Substitutions in a minibinder directed at a Romboutsia N-acetyltransferase

The chemical problem at this site was to cover exposed aromatic and aliphatic side chains while accommodating the acidic and basic groups around them. The target, an N-acetyltransferase from Romboutsia, presented this mixed surface across a helix, neighboring strands and its N-terminus. The binder was a helical protein of 63 residues. All structures and binding outcomes described here came from computational prediction rather than measurement.

Target sequence: MSLLNLRKVTYEDCYLLFKWINDEAVRKNSFNSENIDIQEHKLWLKKKLQEENTKLYIILKDDCDVGVIRIEKNQEEYIISYSIAREFRGQKIGKQILIYIKEFMKGKKLVGLVKHDNIASIKAFEGAGYKKIIEKEYIKFVSI

Starting binder sequence: NPEEELEEAKTYSRETLRELNRIAKESKSEEEAIERAKRKGFDVENPEVVEIMLRVYFKLARA

Predicted structure:
């Protein structure tokens, strides 16, 4: 009985997001020698929260903070990107949030750009019914 | 406005969202889920958001 929802990111989420960004950096960087600077993260978040065309939401599953999704309006397209917290991966939350957003933004063109080797995201977008367009540098997923 | 509808969804209590989820899971179609929720009065303040939530939960239950 899983209940999926979103809540708006505020600056109070700064350290939560910092933790998640560092978890991603460790996973991608085997040396584990470079941490993201907390002061740079603070400035980045303040800027993102002030951008009119950018919306940031915390993904909630059963009232637990399990990830973040970013929606950036670029002319007539909405670029979406998401990240699921490491301890909550493997539960199809990425697929679920992509279905969620597609319904709430029905009628708008949602675009996801996914690296060719990111199998989990590819399967999530496919399972959520986005149209797959294979390009040289990435796979482009569109909701319309 | 889809961005406003996303933000309005967070105003619902956990109990309300759980009931919408249950209705969606038990219904045979999205249209039935919406009709059942209307009969229970869930769409009084923001019917568009309630309908979207039911369509979301209907799809999630079957994904």
């Amino acid at each position: 009985m899983s209940l999926l929802n979103l809540r708006k990111v505020t600056y109070e989420d700064c350290y939560l997001l910092f933790k998640w960004i560092n978890d991603e950096a460790v996973r991608k960087n085997s040396f584990n020698s470079e941490n993201i600077d907390i002061q740079e993260h603070k400035l980045w978040l303040k800027k993102k929260l002030q951008e009119e065309n950018t919306k940031l939401y915390i993904i909630l599953k059963d009232d637990c903070d399990v990830g973040v999704i970013r929606i950036e309006k670029n002319q007539e397209e909405y670029i979406i990107s998401y990240s699921i917290a490491r301890e909550f991966r493997g539960q199809k939350i990425g697929k679920q949030i992509l279905i969620y957003i597609k319904e709430f933004m029905k009628g708008k063109k949602l675009v996801g750009l996914v690296k060719h080797d990111n199998i989990a995201s590819i399967k999530a977008f496919e399972g959520a019914g986005y149209k797959k367009i294979i390009e040289k540098e990435y796979i482009k997923f569109v909701s319309i | 406005n889809p961005e406003e509808e996303l933000e309005e969804a967070k105003t619902y209590s956990r109990e309300t969202l759980r009931e919408l989820n249950r209705i969606a899971k038990e219904s045979k179609s999205e249209e039935e889920a919406i009709e059942r929720a209307k009969r229970k009065g869930f769409d009084v303040e923001n019917p568009e958001v309630v309908e979207i939530m039911l369509r979301v939960y209907f799809k999630l239950a079957r994904a």

In the starting model, binder helices 1 and 4 lay against target Tyr100 and Phe104, while helix 2 reached the target's N-terminal segment and its Asp62 and Asp63. Each round altered the incumbent, meaning the best design up to that point, and was judged against it.

Round 1. Arg14His changed a helix 2 residue that had contacted target Asp62 and formed a salt bridge with Asp63. Relative to the incumbent, it was predicted to be neutral for binding and was not retained. The histidine touched Asp63 and hydrogen-bonded to it, suggesting that a neutral donor could stand in for the charge pair.

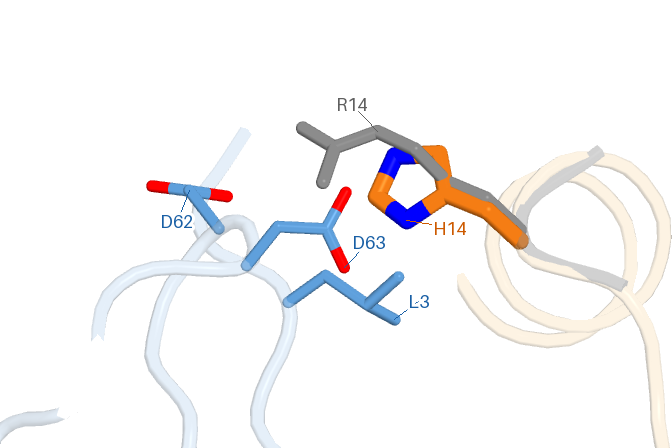
Arg14His near target Leu3, Asp62 and Asp63, with the old side chain gray, the new one orange and target residues blue, as in all close-ups. In every panel, a dashed line is a polar contact in that particular model; the discussion ignores those that don't recur across predictions.

Round 2. Val56Thr altered a helix 4 residue nestled against target Tyr100, Glu103 and Phe104. The variant was modelled as a far looser binder and was discarded. It could not be placed reliably on the target. Threonine has nearly the shape of valine, so the likely cost was a hydroxyl group forced against a largely nonpolar surface.

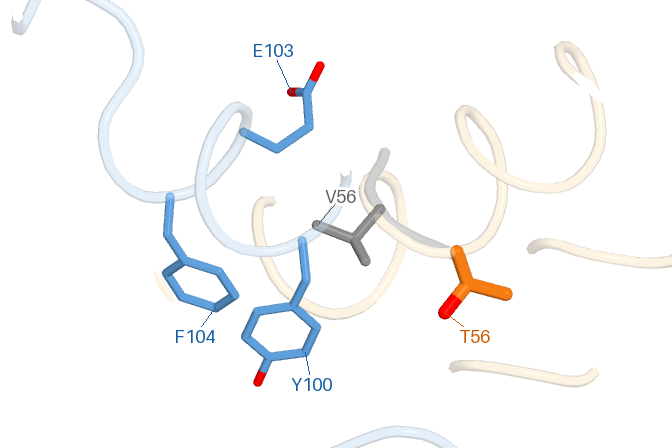
Val56Thr with target Tyr100, Glu103 and Phe104, the variant overlaid on the earlier design's pose.

Round 3. Ala9Trp enlarged a helix 1 residue that touched target Phe104. Applied to this binder, it was predicted to leave binding about the same, and the incumbent stood. The tryptophan still met Phe104 and hydrogen-bonded to target Asn5, while binder Glu7 lost contact with target Tyr57. The position apparently had room for a large ring but gained little from it.

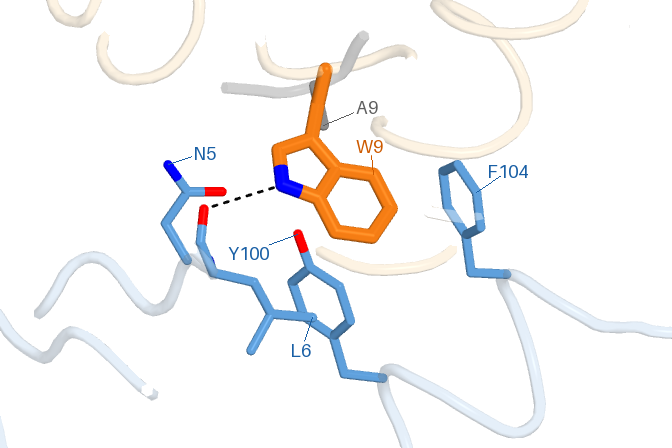
Ala9Trp with target Asn5, Leu6, Tyr100 and Phe104.

Round 4. Lys59Met replaced a helix 4 lysine that lay along target Ile99 and paired with Glu103. With this substitution, the computed verdict was severe impairment, and it was rejected. No dependable binding arrangement emerged. Methionine offers a similar nonpolar stalk without the charge, which implicated the loss of the salt bridge.

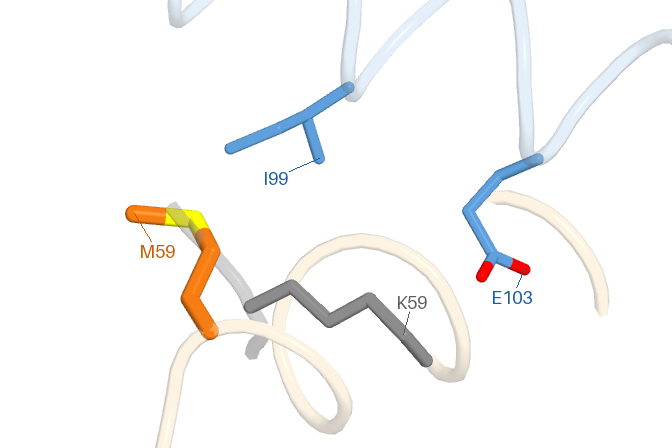
Lys59Met with target Ile99 and Glu103, the variant overlaid on the earlier design's pose.

Round 5. Glu5Tyr + Asn21Leu + Lys25Glu spanned two helices. Glu5, in helix 1, had only grazed target Phe104. In helix 2, Asn21 had touched target Leu3 and hydrogen-bonded to the Ser2 backbone, while Lys25 had no consistent partner. The combination was predicted to benefit binding and became the incumbent. Tyr5 rested on Phe104, Leu21 met target Met1 and Leu3, and Glu25 hydrogen-bonded to the Met1 backbone. Binder Leu60 also reached Met1. Better coverage of Phe104 and the N-terminus plausibly helped, although no single substitution could be credited.

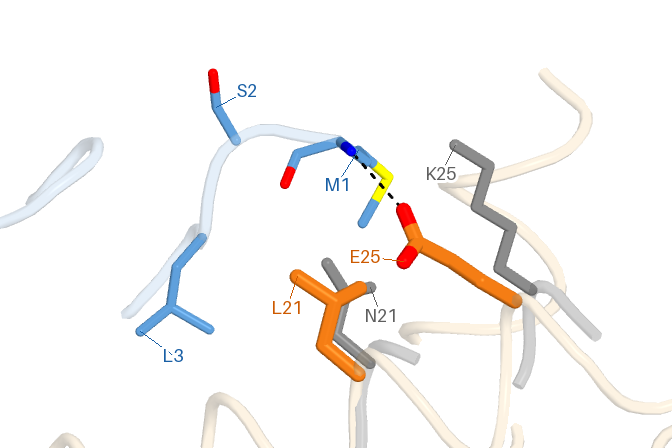
Asn21Leu and Lys25Glu with target Met1, Ser2 and Leu3.

Round 6. Asp43Asn removed a charge from a binder loop residue that had no persistent contact with the target. The variant was computed to bind more tightly and was carried forward. Asn43 also stayed clear of the target. Binder Lys10 moved away from the like charge of target Lys8, but binder Glu3 and Leu21 lost contact with target Tyr78 and Leu3, respectively. These contacts did not clearly explain the gain.

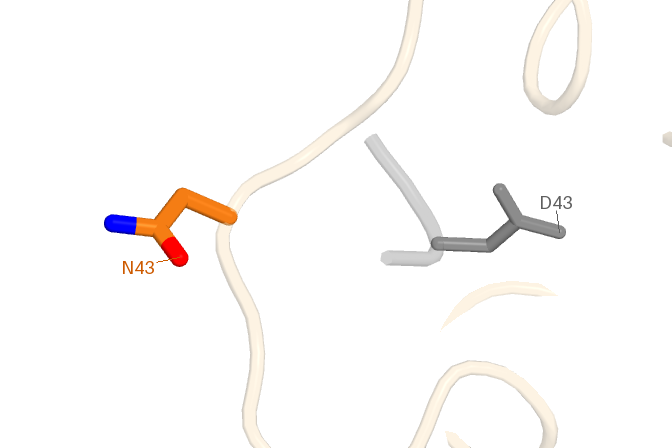
Asp43Asn, with the old binder overlaid on the new pose and no target residue near enough to draw.

Round 7. Leu60Ile changed a helix 4 residue in contact with target Met1, Leu4, Gln96 and Ile99. In this background it was predicted to be beneficial, and it was adopted. Ile60 touched only Gln96 and Ile99, while binder Leu21 regained target Leu3. A subtle repacking may have been responsible, since the isoleucine itself added no contact.

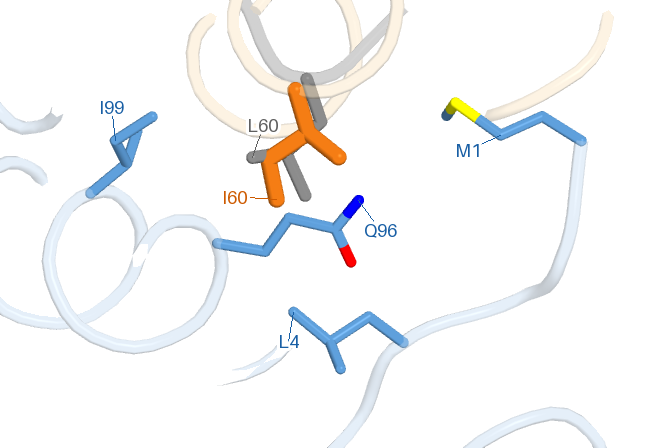
Leu60Ile with target Met1, Leu4, Gln96 and Ile99.

Round 8. Glu25Ser + Ile52Leu + Val56Met changed a helix 2 residue touching target Met1 and two helix 4 residues touching target Glu103 and Phe104, with Val56 also on Tyr100. The computed verdict was a large impairment, and the set was dropped. Ser25 scarcely reached Met1, Leu52 lost Phe104, and Met56 kept the valine's partners. In helix 1, Ala9 left Phe104 and Pro2 shifted onto it from target Met105 and Lys108. The longer methionine may have crowded the interface, but its effect was not isolated.

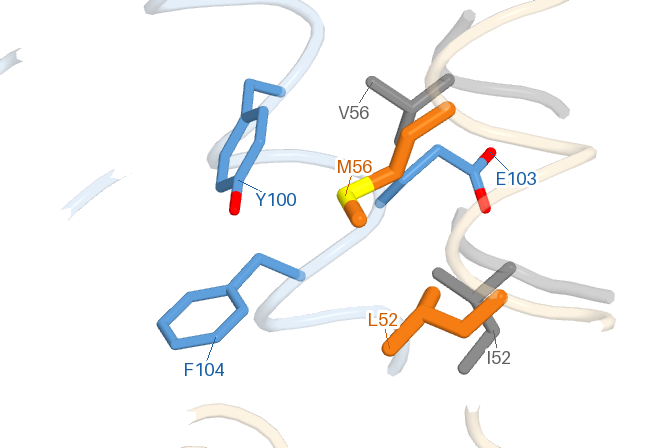
Val56Met and Ile52Leu with target Tyr100, Glu103 and Phe104.

Round 9. Glu25Ala shortened the helix 2 residue lying against target Met1. It was predicted to be detrimental relative to the incumbent and was not kept. Alanine still touched Met1, while binder Met53 lost target Tyr100. Glutamate's reach and its capacity to accept a backbone hydrogen bond may have mattered, although that bond was not present in every model.

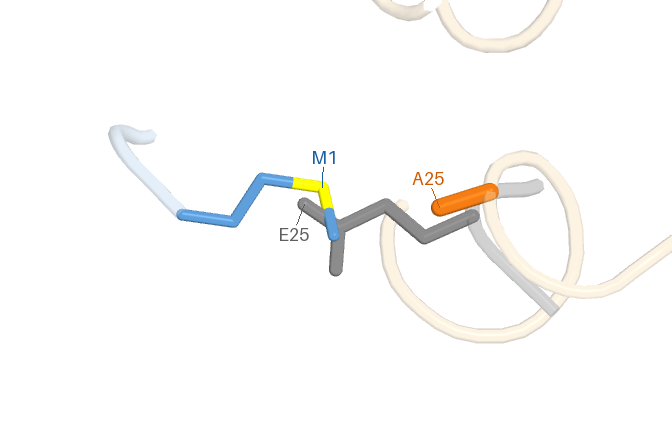
Glu25Ala with target Met1.

Round 10. Lys10Leu replaced a helix 1 lysine that touched target Arg7 and Tyr57 and, in the incumbent's model, again sat near target Lys8. The variant was modelled as a far tighter binder and became the incumbent. Leu10 settled against target Leu6 and Tyr57. Binder Glu3 gained contact and a hydrogen bond with target Tyr78, and binder Glu7 regained target Tyr57. The leucine probably both relieved repulsion and covered a nonpolar patch, allowing helix 1 to seat more closely.

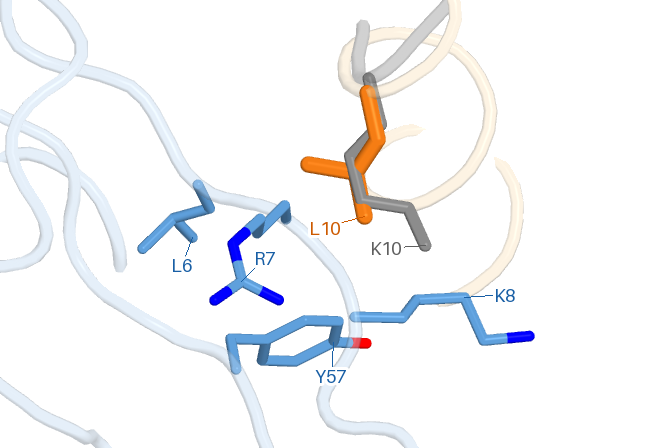
Lys10Leu with target Leu6, Arg7, Lys8 and Tyr57.

Round 11. Glu7Lys reversed the charge of a helix 1 residue that formed a salt bridge with target Lys8 and a hydrogen bond with target Tyr57. Applied to this binder, it was predicted to be roughly neutral and was not retained. Lys7 had no lasting partner, and the hydrogen bonds from binder Glu3 to target Tyr78 and from binder Glu25 to target Met1 disappeared. These polar interactions seemingly contributed little net benefit, perhaps because water competed for them.

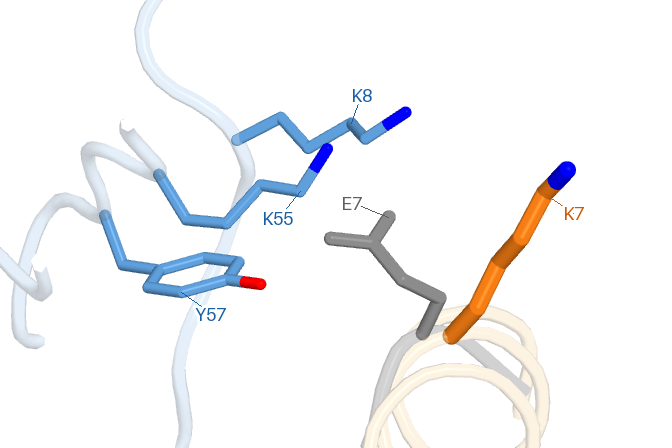
Glu7Lys with target Lys8, Lys55 and Tyr57.

Round 12. Glu7Arg + Leu21Glu + Glu25Asp altered the helix 1 partner of target Lys8 and Tyr57, along with the helix 2 residues covering target Met1 and Leu3. The computed verdict was a large impairment, and the incumbent remained. Arg7 and Asp25 made no sustained contact. Glu21 touched target Ser2 and Leu3 and hydrogen-bonded to the Leu3 backbone but left Met1, while binder Leu17 lost Leu3. Because a positive charge at position 7 had been tolerated, the helix 2 changes were the likelier cause.

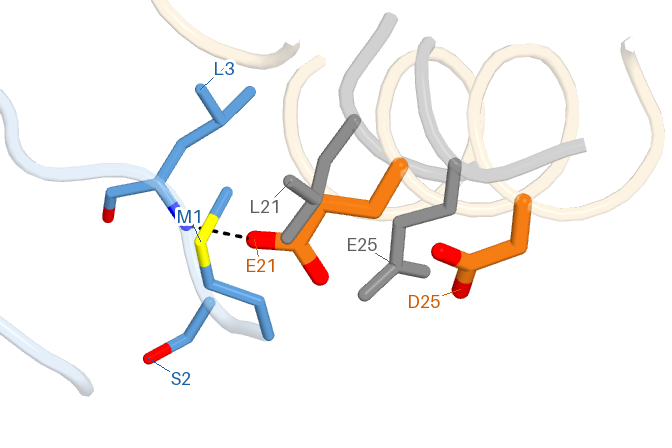
Leu21Glu and Glu25Asp with target Met1, Ser2 and Leu3.

Round 13. Leu21Tyr + Arg55Asp + Ala63Gln changed the helix 2 leucine on target Met1 and Leu3, a helix 4 arginine that brushed target Glu103, and the terminal alanine, which skimmed target Lys92, Lys95 and Ile99. The set was predicted to be strongly detrimental and was rejected. Gln63 hydrogen-bonded to Lys95, but Tyr21 only grazed the N-terminus, Asp55 brought negative charge near Glu103, and binder Arg18 lost target Leu3 and Asp62. Poorer packing, repulsion or both could have been responsible.

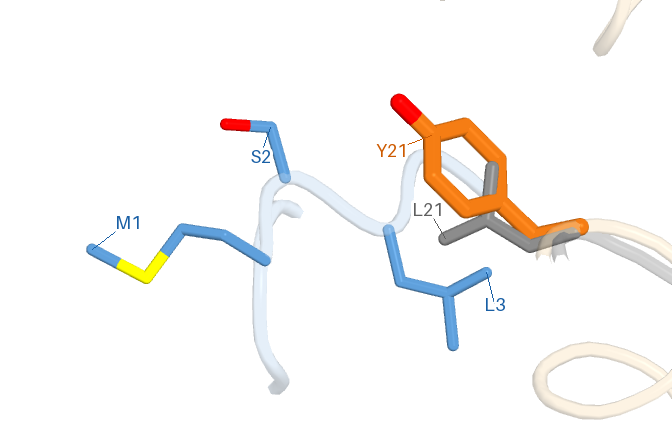
Leu21Tyr with target Met1, Ser2 and Leu3.

Round 14. Met53Leu exchanged a helix 4 residue resting on target Tyr100 and Phe104. The variant was computed to bind on a par with the incumbent, so methionine stayed. Leucine touched the same rings, suggesting that either nonpolar side chain could fill this space.

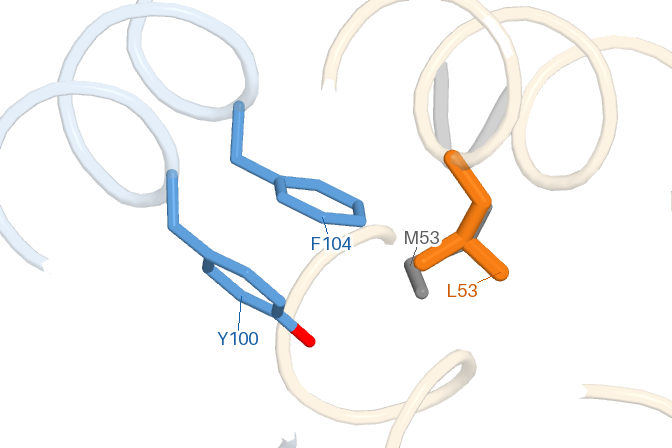
Met53Leu with target Tyr100 and Phe104.

Round 15. Glu7Leu + Arg14Met + Leu21Tyr replaced the binder's salt-bridge partners for target Lys8 and Asp63, together with its leucine on target Met1 and Leu3. In this background the set was predicted to be highly detrimental, and it was discarded. Leu7 touched Lys8 and Met14 touched Leu3 and Asp63, without the charge pairs, while Tyr21 kept Leu3 but lost Met1. Tyrosine at position 21 was shared with round 13 and may have fitted poorly, though it was never tested alone.

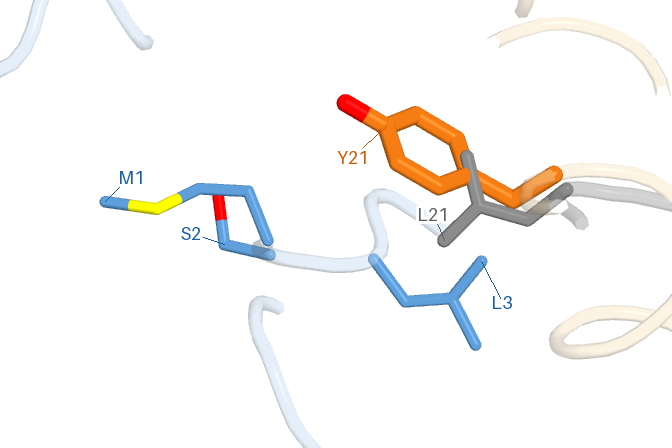
Leu21Tyr with target Met1, Ser2 and Leu3.

Round 16. Ile60Leu restored the original residue at a helix 4 position then touching target Met1, Gln96 and Ile99. The computed verdict was no appreciable change, and isoleucine was kept. Leucine added contact with target Leu4, while binder Ala61 lost Met1. The advantage of isoleucine in round 7 therefore appeared to be modest or dependent on the background.

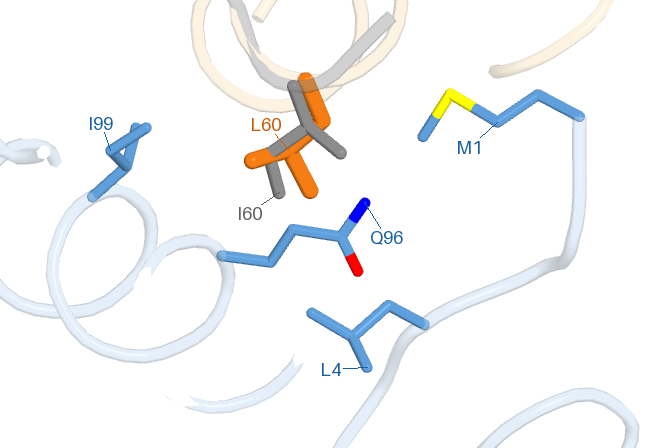
Ile60Leu with target Met1, Leu4, Gln96 and Ile99.

Round 17. Leu21Val + Tyr57Ile + Ile60Phe changed binder residues around the target's N-terminus. Leu21 had covered target Met1 and Leu3, Tyr57 in helix 4 had touched Leu3 and hydrogen-bonded to the Leu4 backbone, and Ile60 had met Met1, Gln96 and Ile99. The set was predicted to be severely detrimental and was not adopted. The model found no trustworthy placement for it. A shorter residue at 21, the missing hydroxyl at 57 and a bulky ring at 60 could each have contributed.

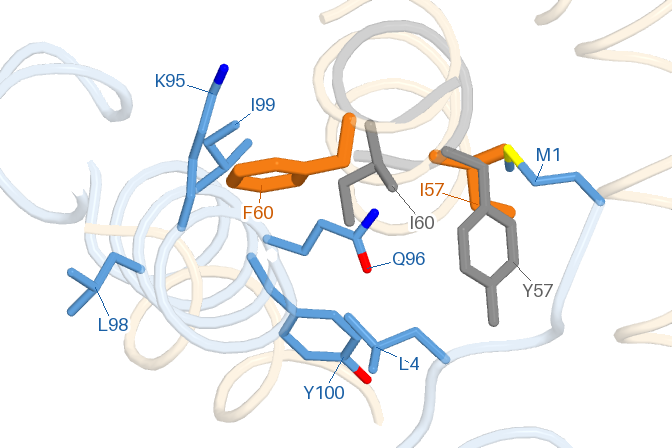
Ile60Phe and Tyr57Ile with target Met1, Leu4, Lys95, Gln96, Leu98, Ile99 and Tyr100, the variant overlaid on the earlier design's pose.

The best design overall was that of round 10, carrying Glu5Tyr + Lys10Leu + Asn21Leu + Lys25Glu + Asp43Asn + Leu60Ile. It was predicted to bind far better than the starting design, and its interface was modelled with confidence.

Final binder sequence: NPEEYLEEALTYSRETLRELLRIAEESKSEEEAIERAKRKGFNVENPEVVEIMLRVYFKIARA

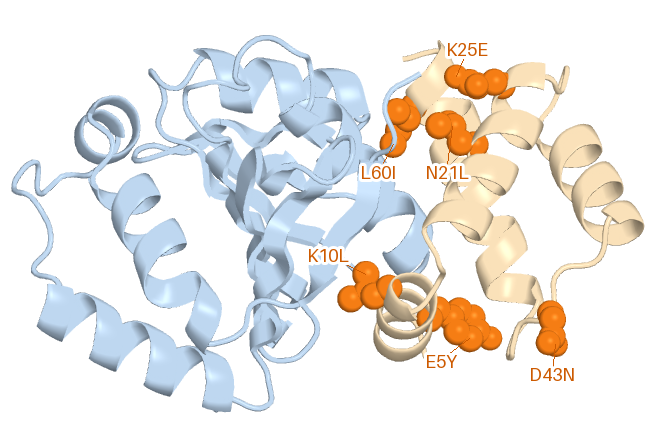
The final complex, with the target pale blue, the binder pale orange and side chains differing from the start as orange spheres.

Taken together, the predictions favored close nonpolar coverage of target Tyr100 and Phe104, supplied by binder Tyr5, Leu6, Ala9, Ile52, Met53 and Val56. Position 56 appeared to need a small, wholly nonpolar side chain, whereas position 53 accepted leucine and position 9 accepted tryptophan. The clearest gain came from leucine at binder position 10, facing target Leu6 and Tyr57. Among the charge pairs, binder Lys59 with target Glu103 seemed essential, while those of binder Glu7 and Arg14 could each be given up.

At the target's N-terminus, the favored arrangement had binder Leu21 over Met1 and Leu3, Glu25 reaching Met1, and leucine or isoleucine at 60. Binder Tyr57 bonded to the target Leu4 backbone, although its role, like that of Leu21, was not tested alone. The predictions argued against a hydroxyl at binder position 56, loss of the charge at 59, lysine at 10 beside the target's basic residues, and truncation at 25. Less certainly, because they appeared only in combinations, they also disfavored methionine at 56, an acid at 55, and tyrosine or glutamate at 21.